Client: The target is an antibiotic biosynthesis monooxygenase family protein from an unclassified Allomuricauda.

Target sequence: MYVVIYKFEVTQGQEPQFKKAWAKLTKAFMEHASSLGSRLHTDKNGDFIAYAQWPDEETFVQSKSRLPKYAMELGPQMEALCISISIIHRLNVTMDFLKRG

Starting antibody Fv, numbered sequentially along each chain: VH: DVQLQESGPSLVKPSQTLSLTCSVTGDSLNIAILSWIRKFPGNRLEYMGYVMEFGLKVYNPSLKSRISITRDTSKNQYYLDLNSVTTEDTATYYCANMPDDYWGQGTLVTVSA VL: DIVLTQSPATLSVTPGNSVSLSCRASQSVSNNLHWYQQKSHESPRLLIKYASESASGIPSRFSGSGSGTDFTLSINSVETEDFGMYFCQQVYTRFFTFGGGTKLEIK

Predicted structure:
């Protein structure tokens, strides 16, 4: 199981629109590109941090190319609300003690 | 650490397309914005454009009819195409990850008949 | 389009003296202004980000100030390795732009 941690620096005042755009894009990855889901967080600086879970690295690498035509603009639409986006970690899960709820 | 390296022709004839490749290697965890910048004779810098992680592209308005920036994530390569070049496109071309301050070495491209 | 005007175009200085370089924006960019150094035969290097924050590993003799439309890069006690080109860059708009540059040269 493969995990990508994103950091989003969102343009001031665009946070509600960003969350909506992020959700639309995330749902498209879950429906069409085998994403195992994602969680969005805020950090102490007000930036957004996403935990994104994938079956393996190859599935993550191919994910954007697997989006259908209607979803091709969801990424750019979300990015237009951000000052910057970066991947801050690429991780393999070695032990999993999360409660399933 | 990230390393960027430009490659492509050093001489292009007027009216042709200039095509350059930026190869990214190393611990490339944080390519937030991959940019193309050029430096003219006389030391003026021009921002040409960039591409973001999820595909948003921004081009210099003065170049927008002639420029294309693309990428191949399987190869960790980014491409610059500049159509219909003239001698005024003679410059040193850089790819860069800004603002994290990773720059390629730069490649001089001369446009000459 | 935001035009950044740098002055002077060329600045001659004796090592050990202090200098200030000016960057003026055609409209307010708040603090979204970076400074780069480019020495001969080298790629640009980020000195100052967001008008006043030093980039990692930059000597303390470099400092930035200003906001809105008027920005200054200060170099206290210029050293021989400081000669070269200096550029400001705005990142306020989606389309980033550079100033025309100031050449810092030995007097």
């Amino acid at each position: 199981m493969y995990v990508v941690i994103y950091k989003f620096e969102v343009t001031q005042g665009q946070e509600p629109q960003f969350k909506k755009a992020w959700a639309k894009l995330t749902k498209a990855f879950m429906e069409h590109a085998s994403s195992l889901g994602s969680r969005l967080h805020t950090d102490k600086n007000g930036d957004f941090i996403a935990y994104a879970q994938w079956p393996d690295e190859e599935t993550f690498v191919q994910s954007k190319s697997r989006l259908p035509k209607y979803a091709m603009e969801l990424g750019p639409q979300m990015e237009a609300l951000c000052i910057s986006i970066s991947i801050i970690h690429r991780l393999n899960v070695t032990m999993d003690f999360l409660k399933r709820g | 650490d990230v390393q960027l390296q430009e490659s492509g022709p050093s001489l292009v004839k007027p009216s042709q397309t200039l095509s350059l490749t930026c190869s990214v290697t190393g611990d490339s965890l944080n390519i937030a914005i991959l940019s193309w910048i050029r430096k003219f004779p006389g030391n003026r810098l021009e921002y040409m454009g960039y591409v973001m992680e999820f595909g948003l592209k921004v081009y210099n308005p003065s170049l927008k009819s002639r420029i294309s920036i693309t990428r191949d994530t399987s190869k960790n390569q980014y491409y610059l195409d500049l159509n219909s070049v003239t001698t005024e496109d003679t410059a040193t071309y850089y790819c860069a990850n800004m603002p994290d301050d990773y720059w390629g070495q730069g490649t001089l491209v001369t446009v000459s008949a | 389009d935001i035009v950044l005007t740098q002055s002077p175009a060329t600045l001659s200085v004796t090592p050990g003296n202090s200098v200030s370089l000016s960057c003026r924006a055609s409209q307010s960019v708040s603090n979204n202004l970076h400074w780069y150094q480019q020495k001969s035969h080298e790629s640009p290097r980020l000195l100052i980000k967001y008008a006043s924050e030093s980039a990692s590993g930059i000597p303390s003799r470099f400092s930035g100030s200003g906001s809105g439309t008027d920005f200054t890069l200060s170099i206290n006690s210029v050293e021989t390795e400081d000669f070269g080109m200096y550029f400001c860059q705005q990142v306020y708009t989606r389309f980033f732009t550079f100033g025309g540059g100031t050449k810092l040269e030995i007097k």

Consultant: Every structure and outcome here comes from computational prediction, and none from a binding measurement.

Client: What does heavy-chain L56Y do?

Consultant: The variant is a much poorer predicted binder than the starting sequence. In CDR-H2, the leucine rests against target P76 and E79, and its backbone hydrogen-bonds to E79. With tyrosine, no reliable binding pose emerges, so the contacts cannot tell us why. The leucine stays.

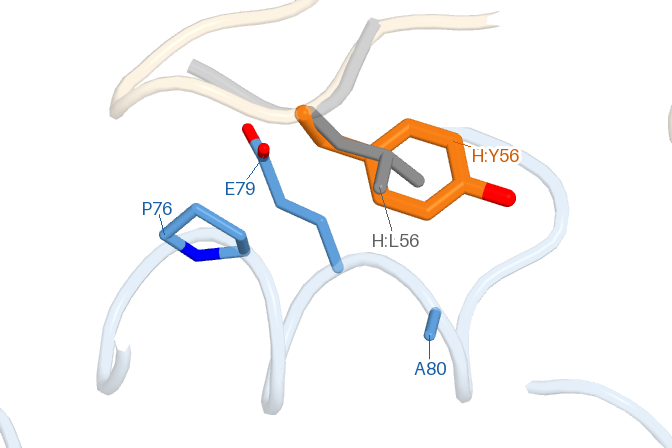
Heavy-chain L56Y overlaid on the earlier pose near target P76, E79 and A80, with the old side chain gray, the new one orange and target residues blue. The close-ups each come from a single predicted structure, whose polar contacts are dashed; the text goes by what most predictions agree on, which may be fewer bonds.

Client: How about heavy-chain P99Q with light-chain R94K?

Consultant: This variant is predicted to bind far more tightly, and becomes the parent sequence. In CDR-H3, proline makes no lasting contact, whereas glutamine hydrogen-bonds to target S84 and the backbone of I85. In CDR-L3, lysine keeps arginine's bonds to the target backbone at E79 and C82 but loses A80. Glutamine's amide plausibly suits the exposed strand, though the substitutions' effects cannot be separated.

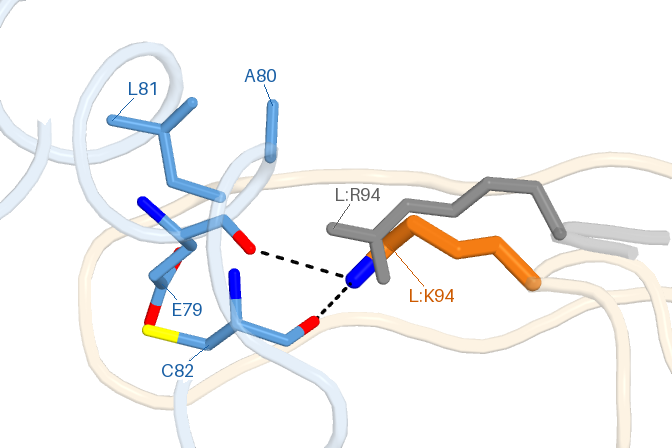
Light-chain R94K beside target E79, A80, L81 and C82.

Client: And heavy-chain F54Y together with G55K?

Consultant: That is a far poorer predicted binder, with no dependable pose. The parent's F54, in CDR-H2, sits in a largely nonpolar pocket including target L25, F29, G75 and M78, while the binder's G55 backbone bonds to target E79. Burying a hydroxyl could be costly, as could putting lysine at the glycine position.

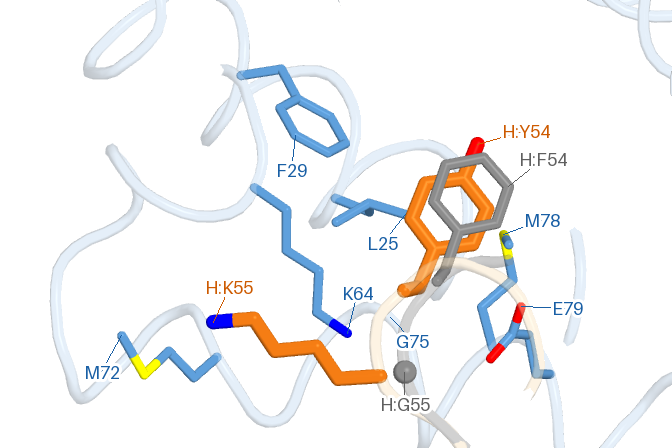
Heavy-chain F54Y and G55K overlaid on the earlier pose, near target L25, F29, K64 and E79.

Client: What happens with heavy-chain E53P and G55W?

Consultant: The variant is predicted to bind much more weakly. Glutamate hydrogen-bonds to target Y6 and, through its backbone, to E79; proline, which lacks a backbone NH, makes neither bond. Tryptophan keeps glycine's bond to target E79 and adds packing around L25, K64 and P76, but the pose shifts and CDR-H1 loses contacts. The pair may distort CDR-H2.

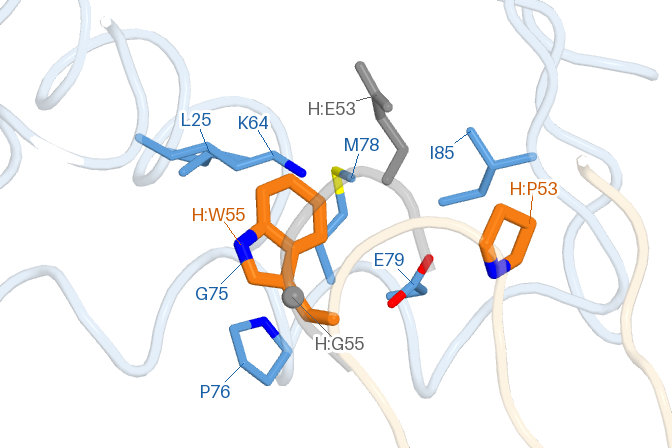
Heavy-chain E53P and G55W near target L25, K64, P76, E79 and I85.

Client: What about heavy-chain N30T and I33V, in CDR-H1?

Consultant: Predicted binding is about the same, so the parent sequence stands. Threonine gives up asparagine's hydrogen bond to target R90, and valine, like isoleucine, only grazes target I85. Heavy-chain Q99 also loses its bond to target S84. Neither bond appears essential here.

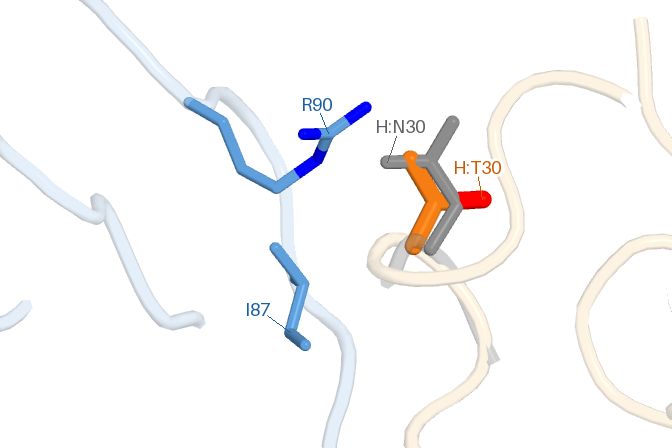
Heavy-chain N30T beside target I87 and R90.

Client: Suppose heavy-chain F54Q accompanies G55K?

Consultant: This is a much poorer predicted binder, and no pose can be trusted. A polar amide seems a poor substitute for a ring against target L25 and F29. However, the F54Y variant also carries G55K, so the lysine could account for both results.

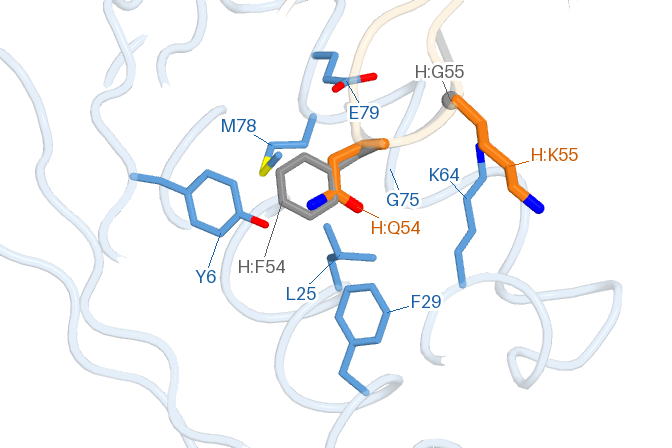
Heavy-chain F54Q and G55K overlaid on the earlier pose, near target Y6, L25, F29 and E79.

Client: How does heavy-chain M52F fare with light-chain N32R?

Consultant: It is a better predicted binder and becomes the parent sequence. In CDR-H2, phenylalanine extends methionine's packing on target E79 and I85 to C82 and S84. In CDR-L1, where asparagine has no consistent contact, arginine forms salt bridges with target E9 and D47 and bonds to the N45 backbone. The pose shifts, and heavy-chain Y50 gains a bond to the target's I83 backbone. Broader packing and complementary charge may both contribute.

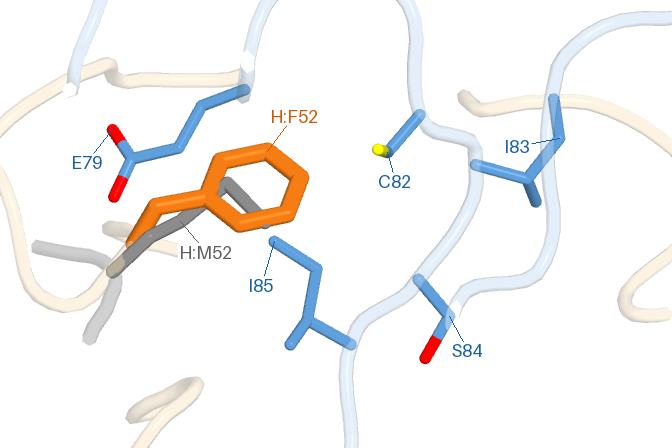
Heavy-chain M52F against target E79, C82, I83, S84 and I85.

Client: Does heavy-chain D100L change anything?

Consultant: The variant is predicted to bind about as tightly as the parent sequence, which stays. This CDR-H3 aspartate only brushes target I87, and leucine finds no stable partner. Elsewhere, a salt bridge from heavy-chain D27 to target R90 appears while other contacts go, perhaps evening out.

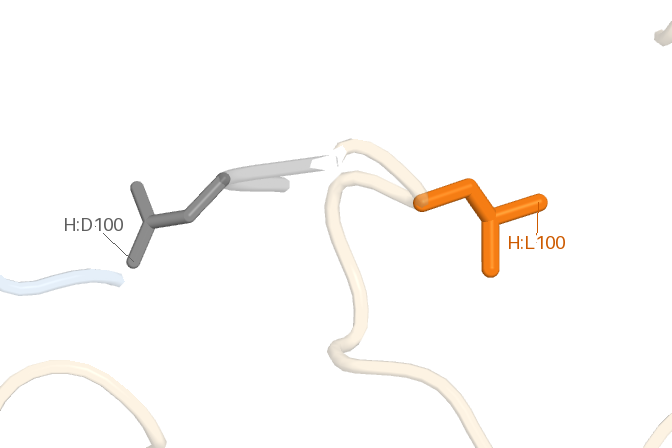
Heavy-chain D100L, with the earlier binder overlaid on the new pose and no target residue near enough to draw.

Client: And heavy-chain G55S alone?

Consultant: Predicted binding is essentially unchanged, and glycine is retained. Both residues make only slight contact with target E79. A small side chain apparently fits, though that says little about lysine or tryptophan.

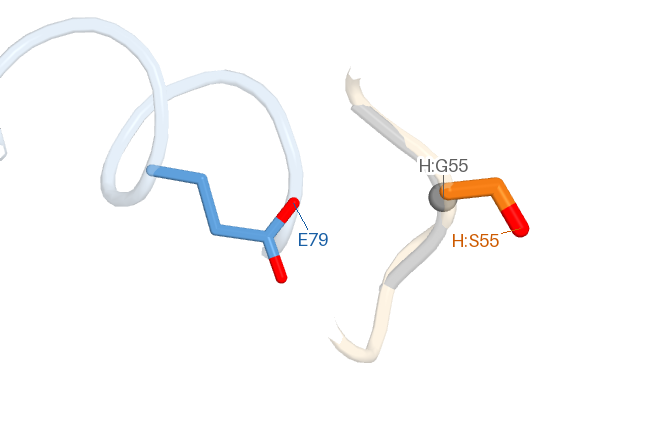
Heavy-chain G55S beside target E79.

Client: What do light-chain Y50I and F96W do together?

Consultant: They give a comparable predicted binder and are not kept. In CDR-L2, isoleucine cannot make tyrosine's hydrogen bonds to target K7 and E9. In CDR-L3, tryptophan covers target S84 as well as the I83 that phenylalanine contacts. The extra packing might offset the lost bonds, or neither may matter much.

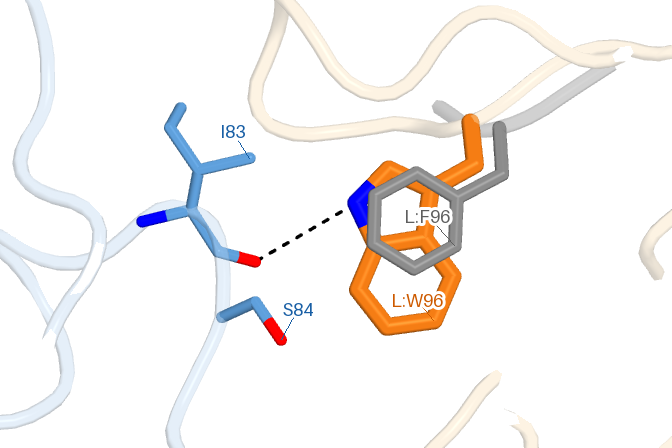
Light-chain F96W against target I83 and S84.

Client: How about heavy-chain L29W with light-chain E53Y?

Consultant: The variant is neither a better nor a poorer predicted binder, so the parent sequence remains. In CDR-H1, leucine skims target V61, whereas tryptophan lies against Y2, E57, F60, V61 and R90. Light-chain position 53, in CDR-L2, engages nothing consistently either way. Heavy-chain N30 loses a bond to target R90, but the contacts don't clearly explain why the added packing brings no gain.

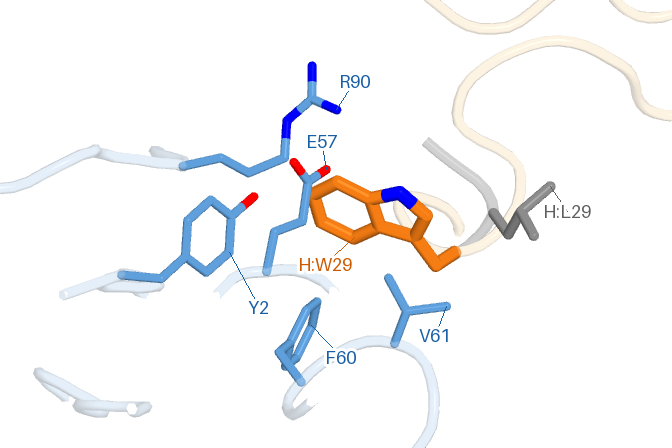
Heavy-chain L29W among target Y2, E57, F60, V61 and R90.

Client: What about light-chain T93P, in CDR-L3?

Consultant: Predicted binding stays about level, and threonine remains. Its faint contact with target I83 disappears, and neighboring light-chain K94 loses its hold on target A80 and I83. Those contacts seem dispensable in this setting.

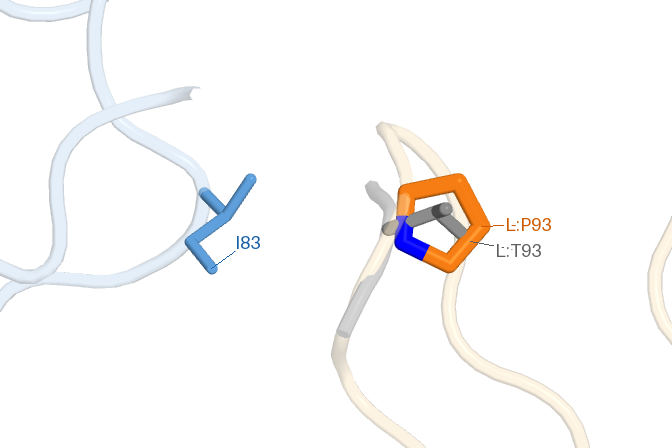
Light-chain T93P near target I83.

Client: What does heavy-chain L56Y do in the current parent sequence?

Consultant: Here it gives a better predicted binder, which becomes the parent sequence. Tyrosine keeps leucine's contacts with target E79 and A80 and also reaches P76, while the heavy-chain G55 backbone regains its bond to target E79. The same substitution is strongly unfavorable in the starting sequence, so the intervening substitutions may have positioned the loop to accommodate a ring against this helix.

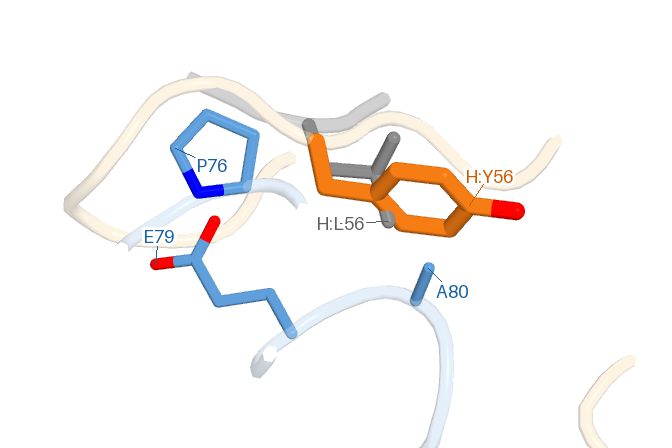
Heavy-chain L56Y against target P76, E79 and A80.

Client: And heavy-chain I33Q with Y56N?

Consultant: That variant is predicted to bind much as the parent sequence does, and is not carried forward. Glutamine trades isoleucine's packing on target I85 for hydrogen bonds to the I83 and I85 backbone. Asparagine keeps tyrosine's contacts with target E79 and A80 but loses P76. The changes may compensate for each other; either way, tyrosine is not indispensable.

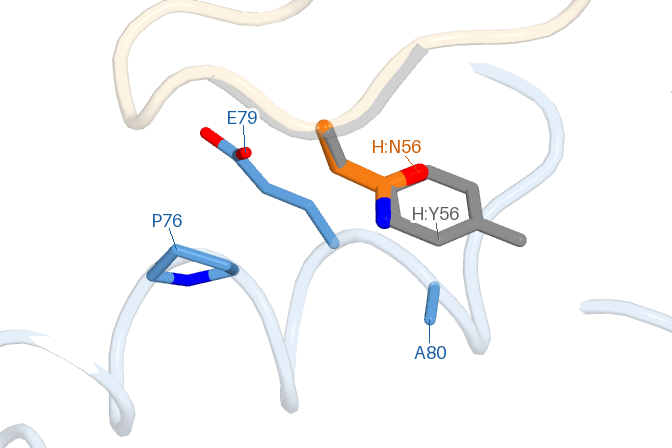
Heavy-chain Y56N beside target P76, E79 and A80.

Client: What happens with heavy-chain F54N and light-chain K94I?

Consultant: The variant is predicted to bind far more weakly and has no credible pose. Asparagine is probably too small and polar to replace the ring against target L25 and F29. Isoleucine also lacks the amine that lets lysine bond to the target's A80 backbone. Either loss could contribute.

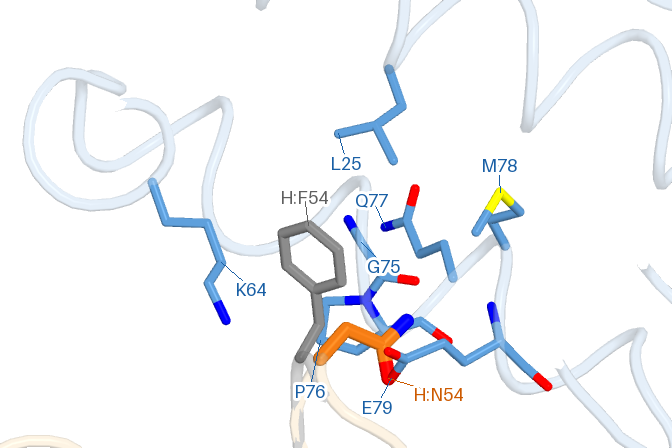
Heavy-chain F54N overlaid on the earlier pose, near target L25, K64, G75, P76 and E79.

Client: How does light-chain V91S fare?

Consultant: It is a similar predicted binder, so valine stays. This CDR-L3 residue has only a glancing contact with target I83, and serine merely approaches I83 and E9. The position appears peripheral.

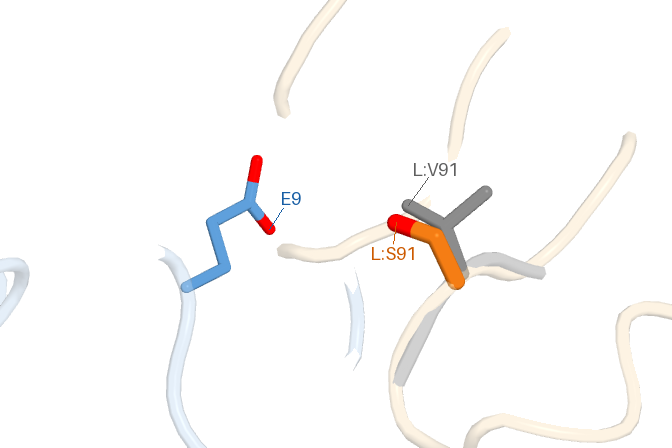
Light-chain V91S near target E9.

Client: What about heavy-chain I33Q with light-chain F96R?

Consultant: Predicted binding hardly moves, and the parent sequence is kept. Glutamine again bonds to the target backbone at I83 and I85, while arginine replaces phenylalanine's packing on target I83 with a bond to its backbone. This strand seems to accept either nonpolar cover or hydrogen bonding.

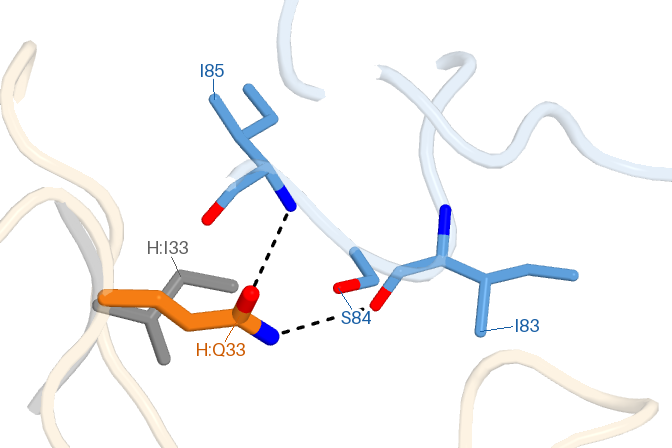
Heavy-chain I33Q beside target I83, S84 and I85.

Client: And light-chain R32Y?

Consultant: The variant is predicted to bind more weakly, so arginine stays. Tyrosine leans on target E9 and hydrogen-bonds to D47, but both salt bridges and the bond to the N45 backbone are gone. Light-chain Y92 also loses its bond to target Q12. As a lone substitution, it suggests that this acidic patch prefers a positive partner.

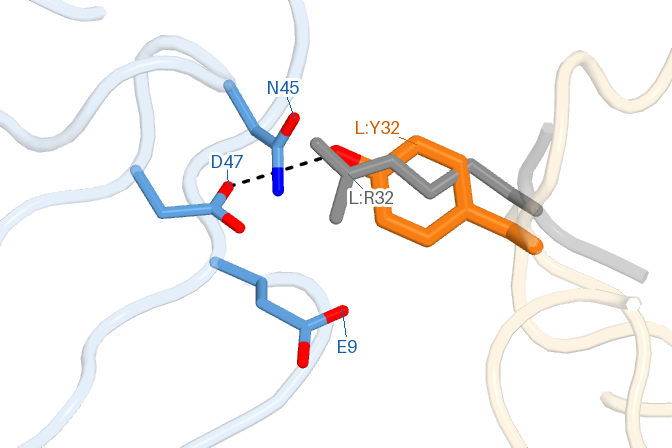
Light-chain R32Y near target E9, N45 and D47.

Client: Which design comes out best overall?

Consultant: It is the one with heavy-chain M52F, L56Y and P99Q and light-chain N32R and R94K. It is a far better predicted binder than the starting sequence, with a confidently modelled interface.

Final sequence: VH: DVQLQESGPSLVKPSQTLSLTCSVTGDSLNIAILSWIRKFPGNRLEYMGYVFEFGYKVYNPSLKSRISITRDTSKNQYYLDLNSVTTEDTATYYCANMQDDYWGQGTLVTVSA VL: DIVLTQSPATLSVTPGNSVSLSCRASQSVSNRLHWYQQKSHESPRLLIKYASESASGIPSRFSGSGSGTDFTLSINSVETEDFGMYFCQQVYTKFFTFGGGTKLEIK

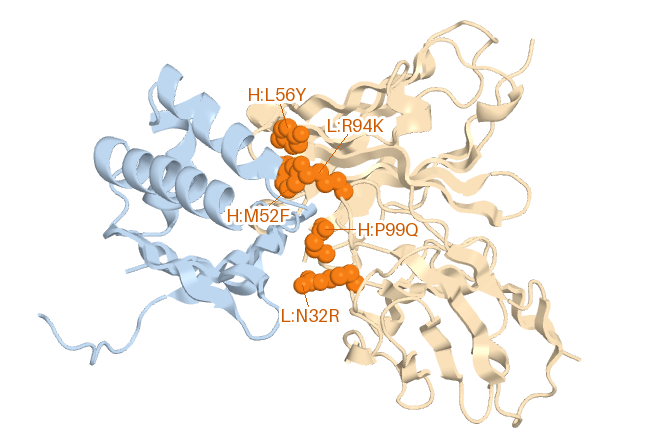
The final complex, with the target pale blue, the binder pale orange and side chains that differ from the start as orange spheres.

Client: So what does this target want from a binder?

Consultant: The predictions favor a CDR-H2 loop that places heavy-chain F54 against target L25 and F29 and offers backbone hydrogen bonds to target E79. Around it, they favor heavy-chain E53, paired with target K64, a small residue at 55, and phenylalanine at 52. Tyrosine at heavy-chain 56 helps only once the other substitutions are in place.

Along the target's I83 to I85 strand, they favor a hydrogen-bonding glutamine at heavy-chain 99, with light-chain K94 nearby, though these two are only introduced together. The clearest charge preference is for arginine at light-chain 32, facing target E9 and D47.

They disfavor removing that charge, and every variant with a more polar residue at heavy-chain 54, proline at 53, or a large residue at 55, although each of those heavy-chain substitutions comes paired with another. Extra bulk at heavy-chain 29 or light-chain 96 brings no predicted gain in the pairs tried, so more contact alone is a poor guide.